# Designing an antibody against a DUF5678 domain-containing protein

The target, a DUF5678 domain-containing protein from Planctomycetia: MSEYELNQQAAEQIRRDFKLGDQRFQNGQCVALLDGKVIAVKENMAEALKALRTVDSTPDRGMLVTVTAPAVDVIR

The starting Fv (H: heavy, L: light, target residues unprefixed, each chain numbered sequentially): VH: QVQLQQSGAELMKPGASVKISCKATGYTFTDYFMEWVKQRPGHGLEWIGEIIIIKGITHYNEKFKGKATFTADKSSNTAYMQLSSLTSEDSAVYYCARVDSKLDLAIGYWGQGTSVTVSS VL: DIKMTQSPSSMYASLGERVTITCKASQDVDKYVNWFQQKPGKSPKTLIYRSSKLMDGVPSRFSGSGSGQDYSLTISSLEYEDMGIYYCLQGLYSPVTFGSGTKLEIK

In silico complex, binder last:
């Protein structure tokens, strides 16, 4: 399964359930995903992106997810 | 002022079902999760599960799957927990509690509790 | 499930004493720890969230600290109204789990 597919599946589960595995999320959180795994949970997208790029500076790698209804996905 | 008002004490027979209500005031009901907690002497506190009201999604502690069912009525700002097939092990005080999104998944506010007693 | 090991189970302390209650999580819970107080016949009242942040209206003599697996609640100068049972909980992982409680009594 590709990294994109892993991140997409994780993002869909977070949006659907406000949970990924046993980890709980709340409305308004911004989540950074890498290789289908949560690497940061932040208050806004700018902080989530910064955390993602601190772990891996490669442009366009990883995925950002907003925990809201409706959810907004941003790949940066 | 956030307030969670639970229904009154219940005396039940084994095998029956009971439905506990939790009426929320002082905030936007759909913006928050509602948690349910069991408290019993000698067994401490146990998380039963939660309902994510805006999505209508429920998560249950595995220990309570098949025992507890959560619902909510958005028009009356009321959450419900039904307990089925009651036994003496279900005798406890049950709390509804609001998870606060601004408090990092903390339980910010608790209801007053509902005592359920199952006669043997 | 994450086990929250709370100690002591009970204690006696004098007015004005500094009191510390501890809670150890079986794995890292990233400061998603609450502390709450329950008085006999009353509903719980949350005191501390995210390990160290004070709820509105809670006296400043209460404080919390900790990270990773090790957390504590401190009452800097015990007052008579502080009697009751104190609990910790972790909220990061499902199921949410609680400490066994600490009964605080005044000598």
């Amino acid at each position: 399964m590709s990294e994109y597919e892993l991140n997409q599946q994780a993002a869909e589960q977070i949006r659907r359930d406000f949970k990924l595995g046993d980890q709980r999320f709340q409305n308004g959180q911004c989540v950074a995903l890498l290789d289908g795994k949560v690497i940061a949970v932040k208050e806004n997208m700018a902080e989530a992106l910064k955390a993602l790029r601190t772990v891996d500076s490669t442009p366009d790698r990883g995925m950002l997810v907003t925990v809201t209804a409706p959810a907004v996905d941003v790949i940066r | 002022q956030v307030q969670l008002q639970q229904s009154g004490a219940e005396l039940m027979k084994p095998g029956a079902s009971v439905k506990i209500s939790c009426k929320a005031t002082g905030y936007t009901f759909t913006d928050y999760f509602m948690e349910w907690v069991k408290q019993r002497p000698g067994h401490g506190l146990e998380w039963i599960g939660e309902i994510i009201i805006i999505k209508g999604i429920t998560h249950y502690n595995e220990k309570f799957k098949g025992k507890a069912t959560f619902t909510a009525d958005k028009s009356s700002n009321t959450a419900y927990m039904q307990l089925s097939s009651l036994t003496s092990e279900d005798s406890a005080v049950y709390y509804c509690a609001r998870v606060d999104s601004k408090l990092d998944l903390a339980i910010g506010y608790w209801g007053q509790g509902t005592s359920v007693t199952v006669s043997s | 499930d994450i086990k929250m090991t709370q100690s002591p189970s009970s204690m006696y302390a004098s007015l004005g004493e500094r009191v510390t209650i501890t809670c150890k999580a079986s794995q890292d819970v990233d400061k998603y720890v609450n502390w709450f107080q329950q008085k006999p016949g009353k509903s719980p009242k949350t005191l501390i969230y995210r390990s160290s942040k004070l709820m509105d209206g809670v006296p400043s003599r209460f404080s919390g600290s900790g990270s990773g697996q090790d957390y504590s609640l401190t009452i800097s100068s015990l007052e008579y109204e502080d009697m009751g049972i104190y609990y910790c909980l972790q909220g990061l992982y499902s199921p949410v789990t609680f400490g066994s409680g600490t009964k605080l009594e005044i000598k």

Every structure and binding outcome here comes from computation, not experiment.

## 1. H:L105Q and L:G91N

H:L105, in CDR-H3, rests against target R24 and Q26, while the backbone of L:G91, in CDR-L3, hydrogen-bonds to R24. After H:L105Q and L:G91N, how well is this design predicted to bind?

Probably less well than the starting design, which remains the running best. The model cannot place the antibody reliably, so the new contacts are unknown and neither mutation can be singled out.

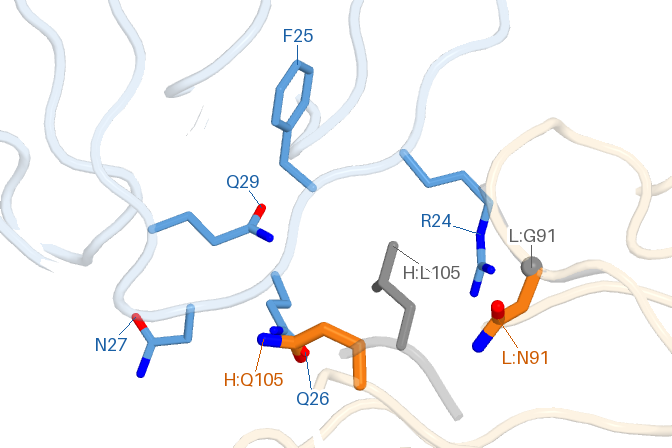
H:L105Q and L:G91N overlaid on the earlier pose near R24 and Q26, with old side chains gray, new ones orange and target residues blue. Only one of the repeated predictions is pictured each time, with dashes for its possible hydrogen bonds; a bond that most other predictions lack is treated as absent in the text.

## 2. H:L105N

H:L105 offers a nonpolar surface to R24 and Q26. Is H:L105N alone a predicted help, a hindrance or neither for binding?

A hindrance, so it is dropped. Asparagine stays against Q26 and hydrogen-bonds to Q29, but leaves R24. In this setting, the new bond apparently does not repay the lost packing.

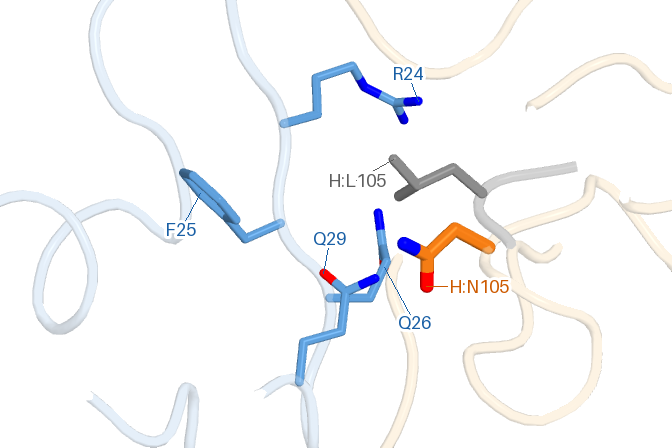
H:L105N with target R24, Q26 and Q29.

## 3. H:S101R and H:L105K

H:S101 touches Q26 and hydrogen-bonds to it through its backbone, and H:L105 meets R24 and Q26. Do H:S101R and H:L105K reduce the predicted affinity?

Yes, they reduce it, and both are discarded. No trustworthy pose emerges. Long, positive side chains may be awkward so near R24, though there are no contacts to confirm this.

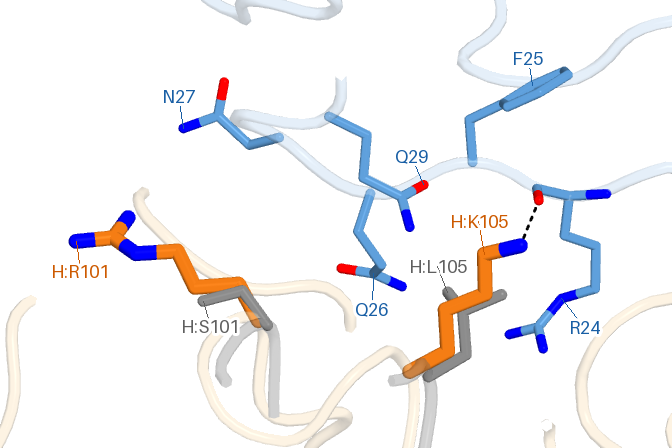
H:S101R and H:L105K with target R24, Q26 and Q29.

## 4. L:S94I

L:S94, in CDR-L3, lies against R24 and forms a backbone-to-backbone hydrogen bond with D22. How well should the design bind after L:S94I?

Probably about as well as before, so serine stays. Isoleucine keeps both interactions. Elsewhere, L:V96 loses R24 while the H:L105 backbone bonds to it. The bond to D22 needs no particular side chain, which may explain the tolerance.

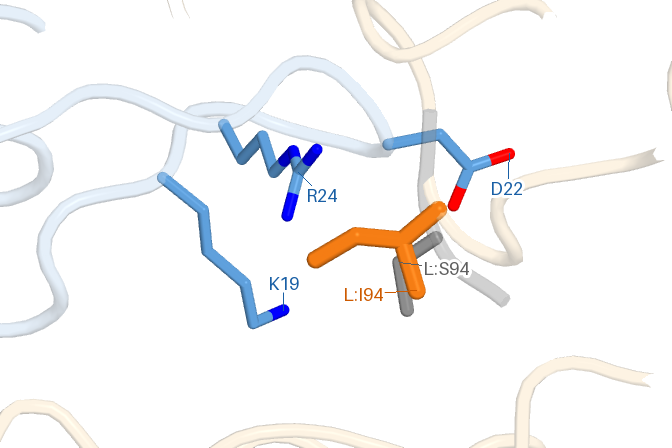
L:S94I with target K19, D22 and R24.

## 5. L:G91D

L:G91 has no side chain and holds R24 through its backbone. What is the computed verdict on L:G91D: help, hindrance or neither?

A hindrance, and glycine is retained. The docking becomes uncertain. An acid near arginine looks attractive, but H:E35 and H:E50 already form salt bridges with R24, and there may be no room for a side chain here.

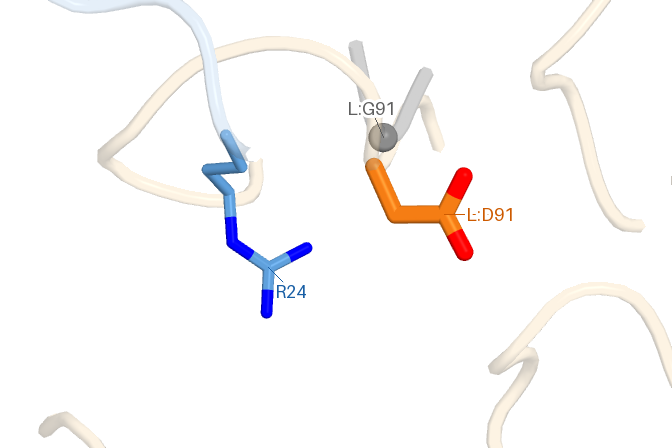
L:G91D with target R24.

## 6. L:Y93W

L:Y93 leans on D22 and Q23. Is L:Y93W expected to reduce affinity?

No, it leaves the prediction about where it was, and tyrosine stays. Tryptophan covers the same residues, which suggests that a large aromatic ring suits this spot but further bulk adds little.

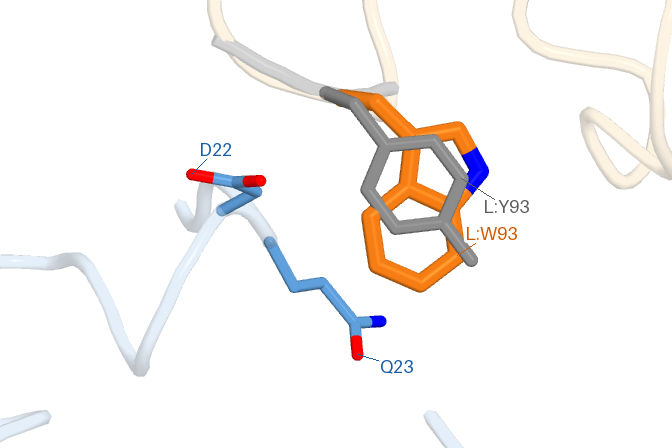
L:Y93W with target D22 and Q23.

## 7. H:K55M

H:K55, in CDR-H2, touches F18 and hydrogen-bonds to the backbone of R15. After H:K55M, how well is the design expected to bind?

Probably better than before, and it becomes the running best. Methionine gives up the hydrogen bond, keeps F18 and reaches P70. An uncharged, flexible chain likely suits these nonpolar neighbors better than lysine does.

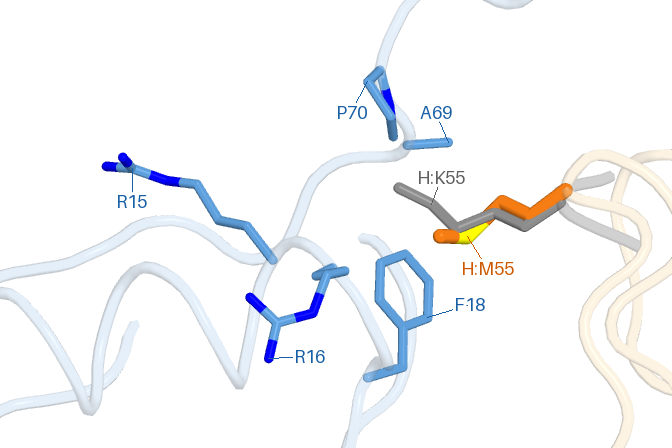
H:K55M with target R15, F18 and P70.

## 8. H:D104L and H:L105Y

H:D104 sits near E43, another negative charge. H:L105 contacts R24 and Q26, with a backbone bond to Q26. Would H:D104L with H:L105Y help predicted binding, hinder it or do neither?

The pair hinders it and is set aside. Leucine meets Q29, while tyrosine spreads across R24, F25, Q26 and Q29 and bonds to the R24 backbone. However, the backbone bonds to Q26 from positions H:101 and H:105 disappear. The added bulk may displace the loop.

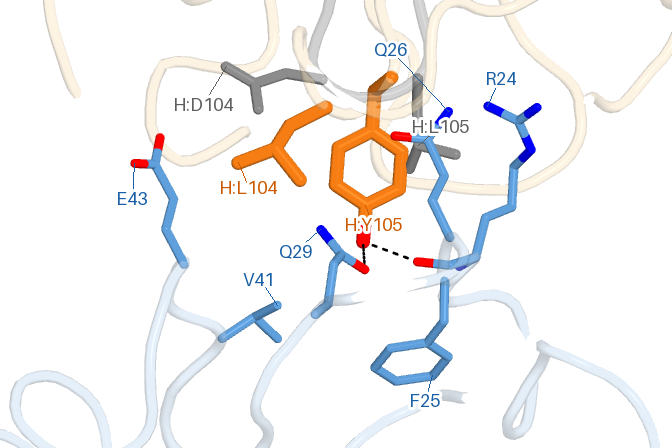
H:D104L and H:L105Y with target R24, Q26, Q29 and E43.

## 9. H:D104N and L:S94D

H:D104 still lies near E43, and L:S94 touches R24 and bonds to the D22 backbone. Do H:D104N and L:S94D lower the computed affinity?

No, they raise it, and both join the running best. L:D94 keeps serine's contacts and adds a salt bridge with K19. H:N104 sheds the negative charge and makes a backbone bond to Q26. H:L103 gains G28 and Q29, and H:L105 gains F25, although H:M55 loses P70 and H:S101 its bond to Q26. Better charge matching is a plausible reason, but the credit cannot be divided.

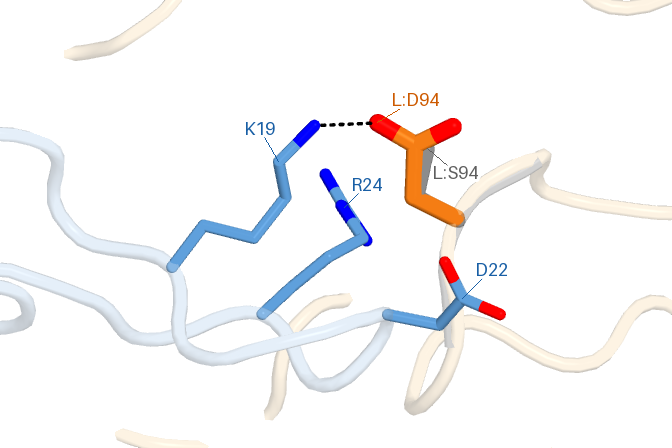
L:S94D with target K19, D22 and R24.

## 10. H:L105V and L:Y93H

H:L105 now spans R24, F25 and Q26, with a backbone bond to Q26, and L:Y93 covers D22 and Q23. How well should the design bind with H:L105V and L:Y93H?

Probably less well, so neither is kept. Valine touches the same residues, its backbone bond shifting to R24, while histidine only grazes D22, Q23 and R24. H:M55 regains P70 and H:L103 loses Q29. The smaller ring's poorer coverage is a possible cause.

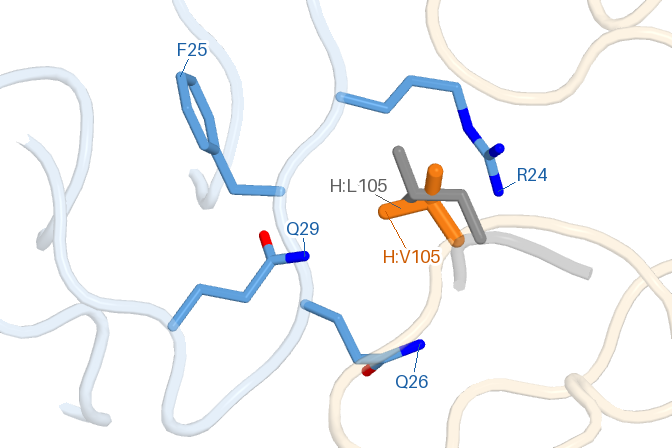
H:L105V with target R24, F25 and Q26.

## 11. H:L105E and L:L92N

H:L105 lies along R24, F25 and Q26. L:L92 rests on Q23 and pairs backbones with R24. What is the predicted verdict on H:L105E with L:L92N: help, hindrance or neither?

A large hindrance, and both leucines stay. Glutamate finds no lasting contact, and asparagine keeps the backbone bond but loses Q23. H:L103 and H:N104 also let go of Q29 and Q26. New links from L:Y32 to Q29 and L:K53 to E43 apparently cannot make up for the lost packing.

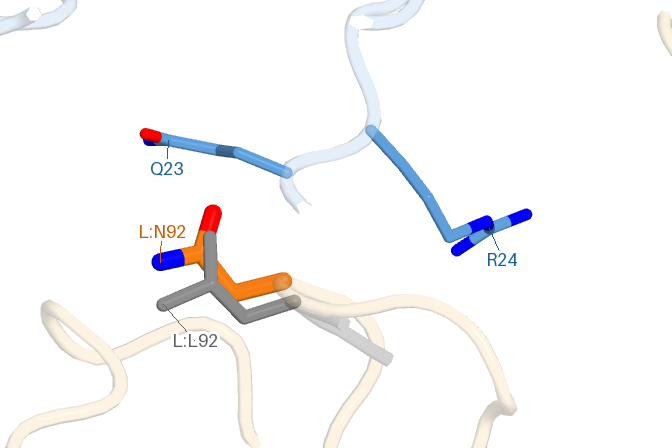
L:L92N with target Q23 and R24.

## 12. H:F33Q

In the running best, H:F33 of CDR-H1 contacts F18. Is H:F33Q predicted to reduce affinity?

No, it raises it, giving a new running best. Glutamine hydrogen-bonds to the F25 backbone and lies against Q26. H:I54 picks up F18 and H:I57 meets D17, while H:H59 loses D17 and H:L103 loses G28. The amide probably satisfies a backbone group that phenylalanine cannot, while isoleucine helps keep F18 covered.

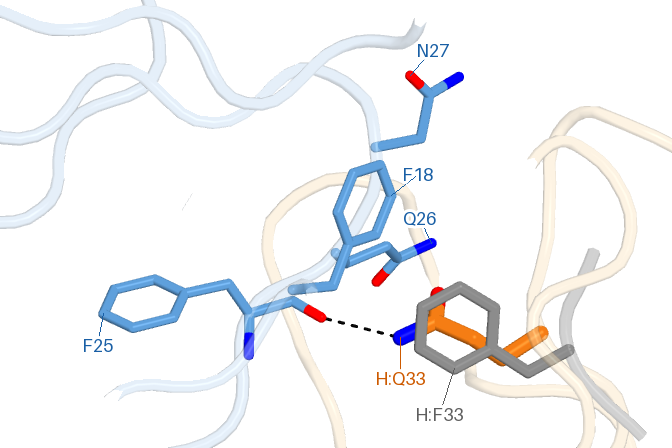
H:F33Q with target F18, F25 and Q26.

## 13. H:D100N and H:L103N

In CDR-H3, H:D100 has no persistent target contact, and H:L103 touches E43. After H:D100N and H:L103N, how well is the design modelled to bind?

Probably about as well as before, so the running best stands. H:N100 stays clear of the target, H:N103 still touches E43, and H:Y32 gains Q26. Both positions seem peripheral.

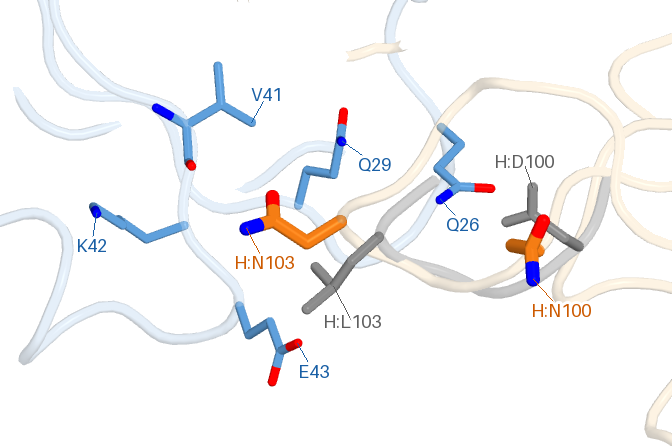
H:D100N and H:L103N with target Q26, Q29 and E43.

## 14. H:L105V

H:L105 contacts R24, F25 and Q26, and its backbone now bonds to R24. Is H:L105V alone expected to help binding, hinder it or do neither?

Neither, really, and leucine stays. Valine reproduces all these contacts. This points to L:Y93H as the likelier problem in design 10, although H:F33Q has since changed the background.

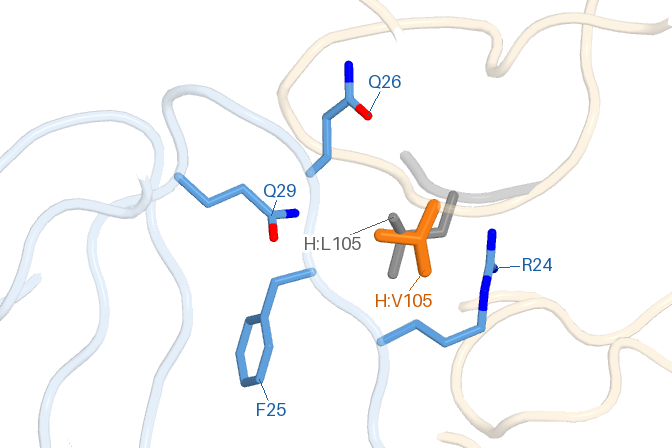
H:L105V with target R24, F25 and Q26.

## 15. H:I57V and H:L103N

H:I57, in CDR-H2, touches D17, and H:L103 touches E43. Do H:I57V and H:L103N reduce the modelled affinity?

No, they leave it much as it is and are not adopted. The shorter valine only brushes R16 and D17, while asparagine meets Q29 as well as E43. These small changes may be unimportant or may cancel out.

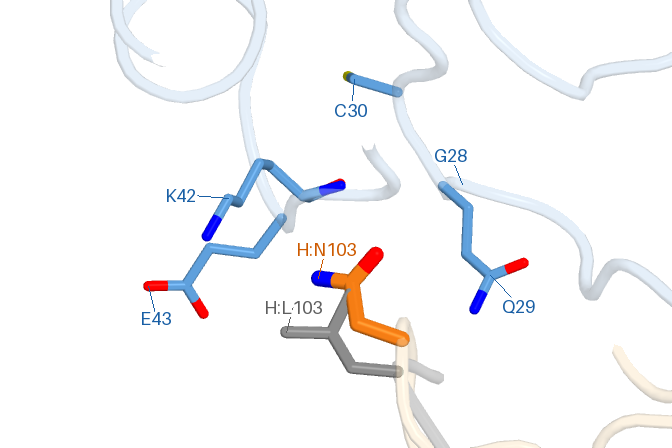
H:L103N with target Q29 and E43.

## 16. H:V99T and H:S101G

H:V99 and H:S101, both in CDR-H3, make only glancing contact with Q26. How well should the design bind after H:V99T and H:S101G?

Probably about as well as before, and the running best is unchanged. Threonine hydrogen-bonds to Q26, while glycine remains at its fringe. The new bond may merely replace one with water.

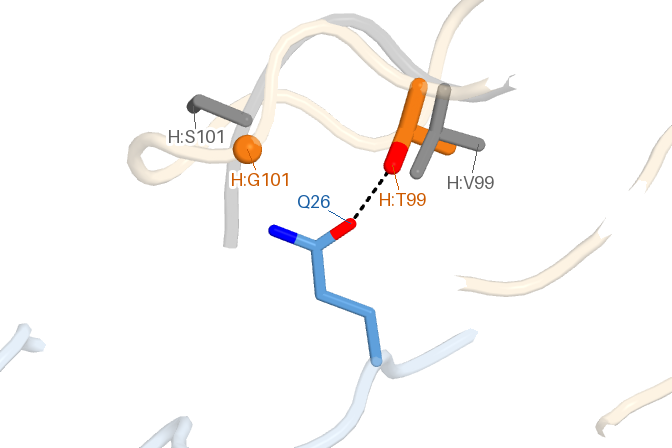
H:V99T and H:S101G with target Q26.

## 17. H:S101G and H:L105N

H:S101 skims Q26, while H:L105 covers R24, F25 and Q26 and bonds to R24 through its backbone. Is H:S101G with H:L105N a predicted help, a hindrance or neither?

A help, and both enter the running best. The glycine backbone and the asparagine each hydrogen-bond to Q29. Asparagine keeps Q26 but leaves R24 and F25, and H:Q33 gains a bond to Q26. H:L105N hurt in design 2 and H:S101G brought no gain in design 16, so context seems to matter. Glycine may let the loop settle against Q29, though the mutations adopted since design 2 could also contribute.

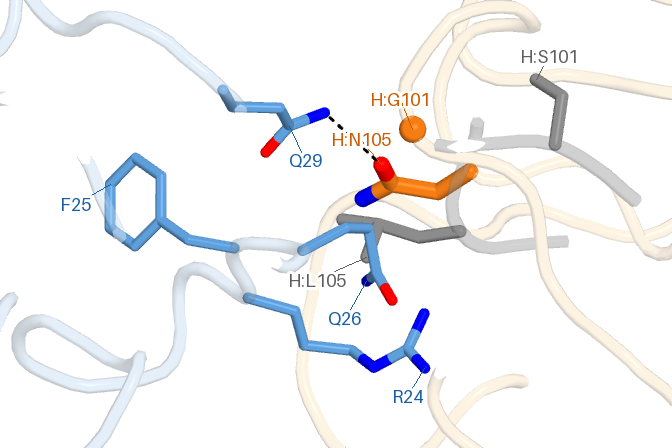
H:S101G and H:L105N with target R24, Q26 and Q29.

## 18. H:V99D and L:G91Y

H:V99 now rests against Q26, and the L:G91 backbone still bonds to R24. Are H:V99D and L:G91Y predicted to reduce affinity?

Yes, greatly, and both are rejected. Aspartate bonds to Q26, tyrosine keeps the backbone bond to R24, and links form from H:N104 to Q29 and L:K53 to E43. However, H:Q33 loses its bond to Q26, H:G101 its bond to Q29, and H:I54 its contact with N27. Crowding by tyrosine would fit the other L:G91 replacements, but a partly buried aspartate could also be costly.

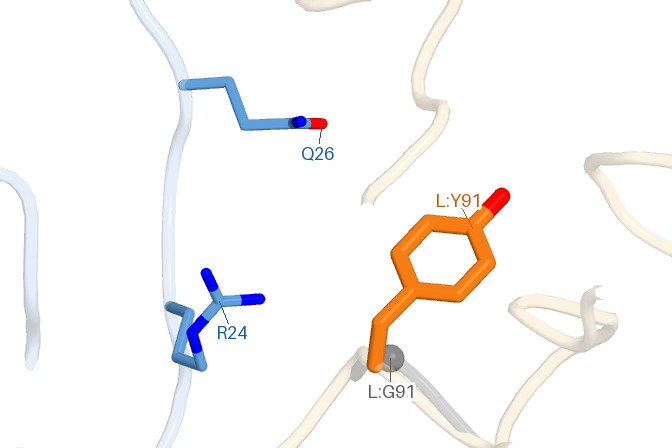
L:G91Y with target R24 and Q26.

## The overall best design

Design 17 carries H:F33Q, H:K55M, H:S101G, H:D104N, H:L105N and L:S94D. It is predicted to bind far better than the starting antibody, with a confidently modelled interface.

Its sequence: VH: QVQLQQSGAELMKPGASVKISCKATGYTFTDYQMEWVKQRPGHGLEWIGEIIIIMGITHYNEKFKGKATFTADKSSNTAYMQLSSLTSEDSAVYYCARVDGKLNNAIGYWGQGTSVTVSS VL: DIKMTQSPSSMYASLGERVTITCKASQDVDKYVNWFQQKPGKSPKTLIYRSSKLMDGVPSRFSGSGSGQDYSLTISSLEYEDMGIYYCLQGLYDPVTFGSGTKLEIK

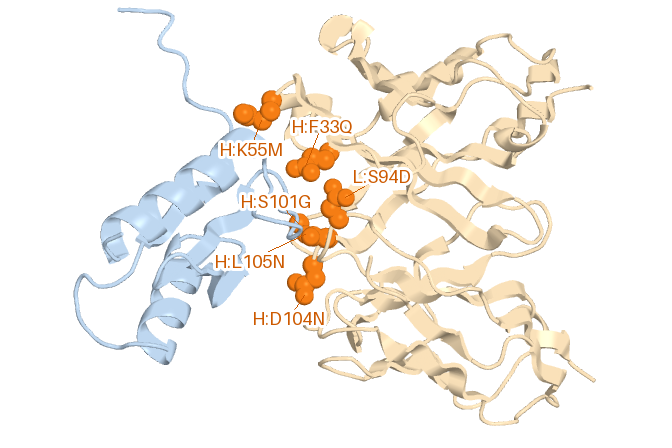
The final complex, with the target pale blue, the antibody pale orange and the changed side chains as orange spheres.

## What this target wants from a binder

The predictions favor an interface centered on R24, held by the acids H:E35 and H:E50 (never varied here) and by the backbones of L:G91 and L:L92. Along the rest of CDR-L3, they favor leucine at L:92 against Q23 and a large aromatic at L:93 over D22 and Q23. An acid at L:94 can pair with K19, though it was tried only alongside H:D104N, which removes a charge near E43.

Around F18, A69 and P70, the models favor nonpolar side chains: H:I52, H:I54 and H:M55. The stretch from F25 to Q29 suits hydrogen-bonding partners, namely glutamine at H:33 and the combination of H:G101 with H:N105. With serine at H:101, leucine or valine is the safer choice at H:105.

The predictions argue against replacing L:G91 and, less firmly, against histidine at L:93 or charged or aromatic residues at H:105, all of which appeared only in paired mutations. An added hydrogen bond or salt bridge is no guarantee of better predicted binding, especially when existing contacts are lost in exchange.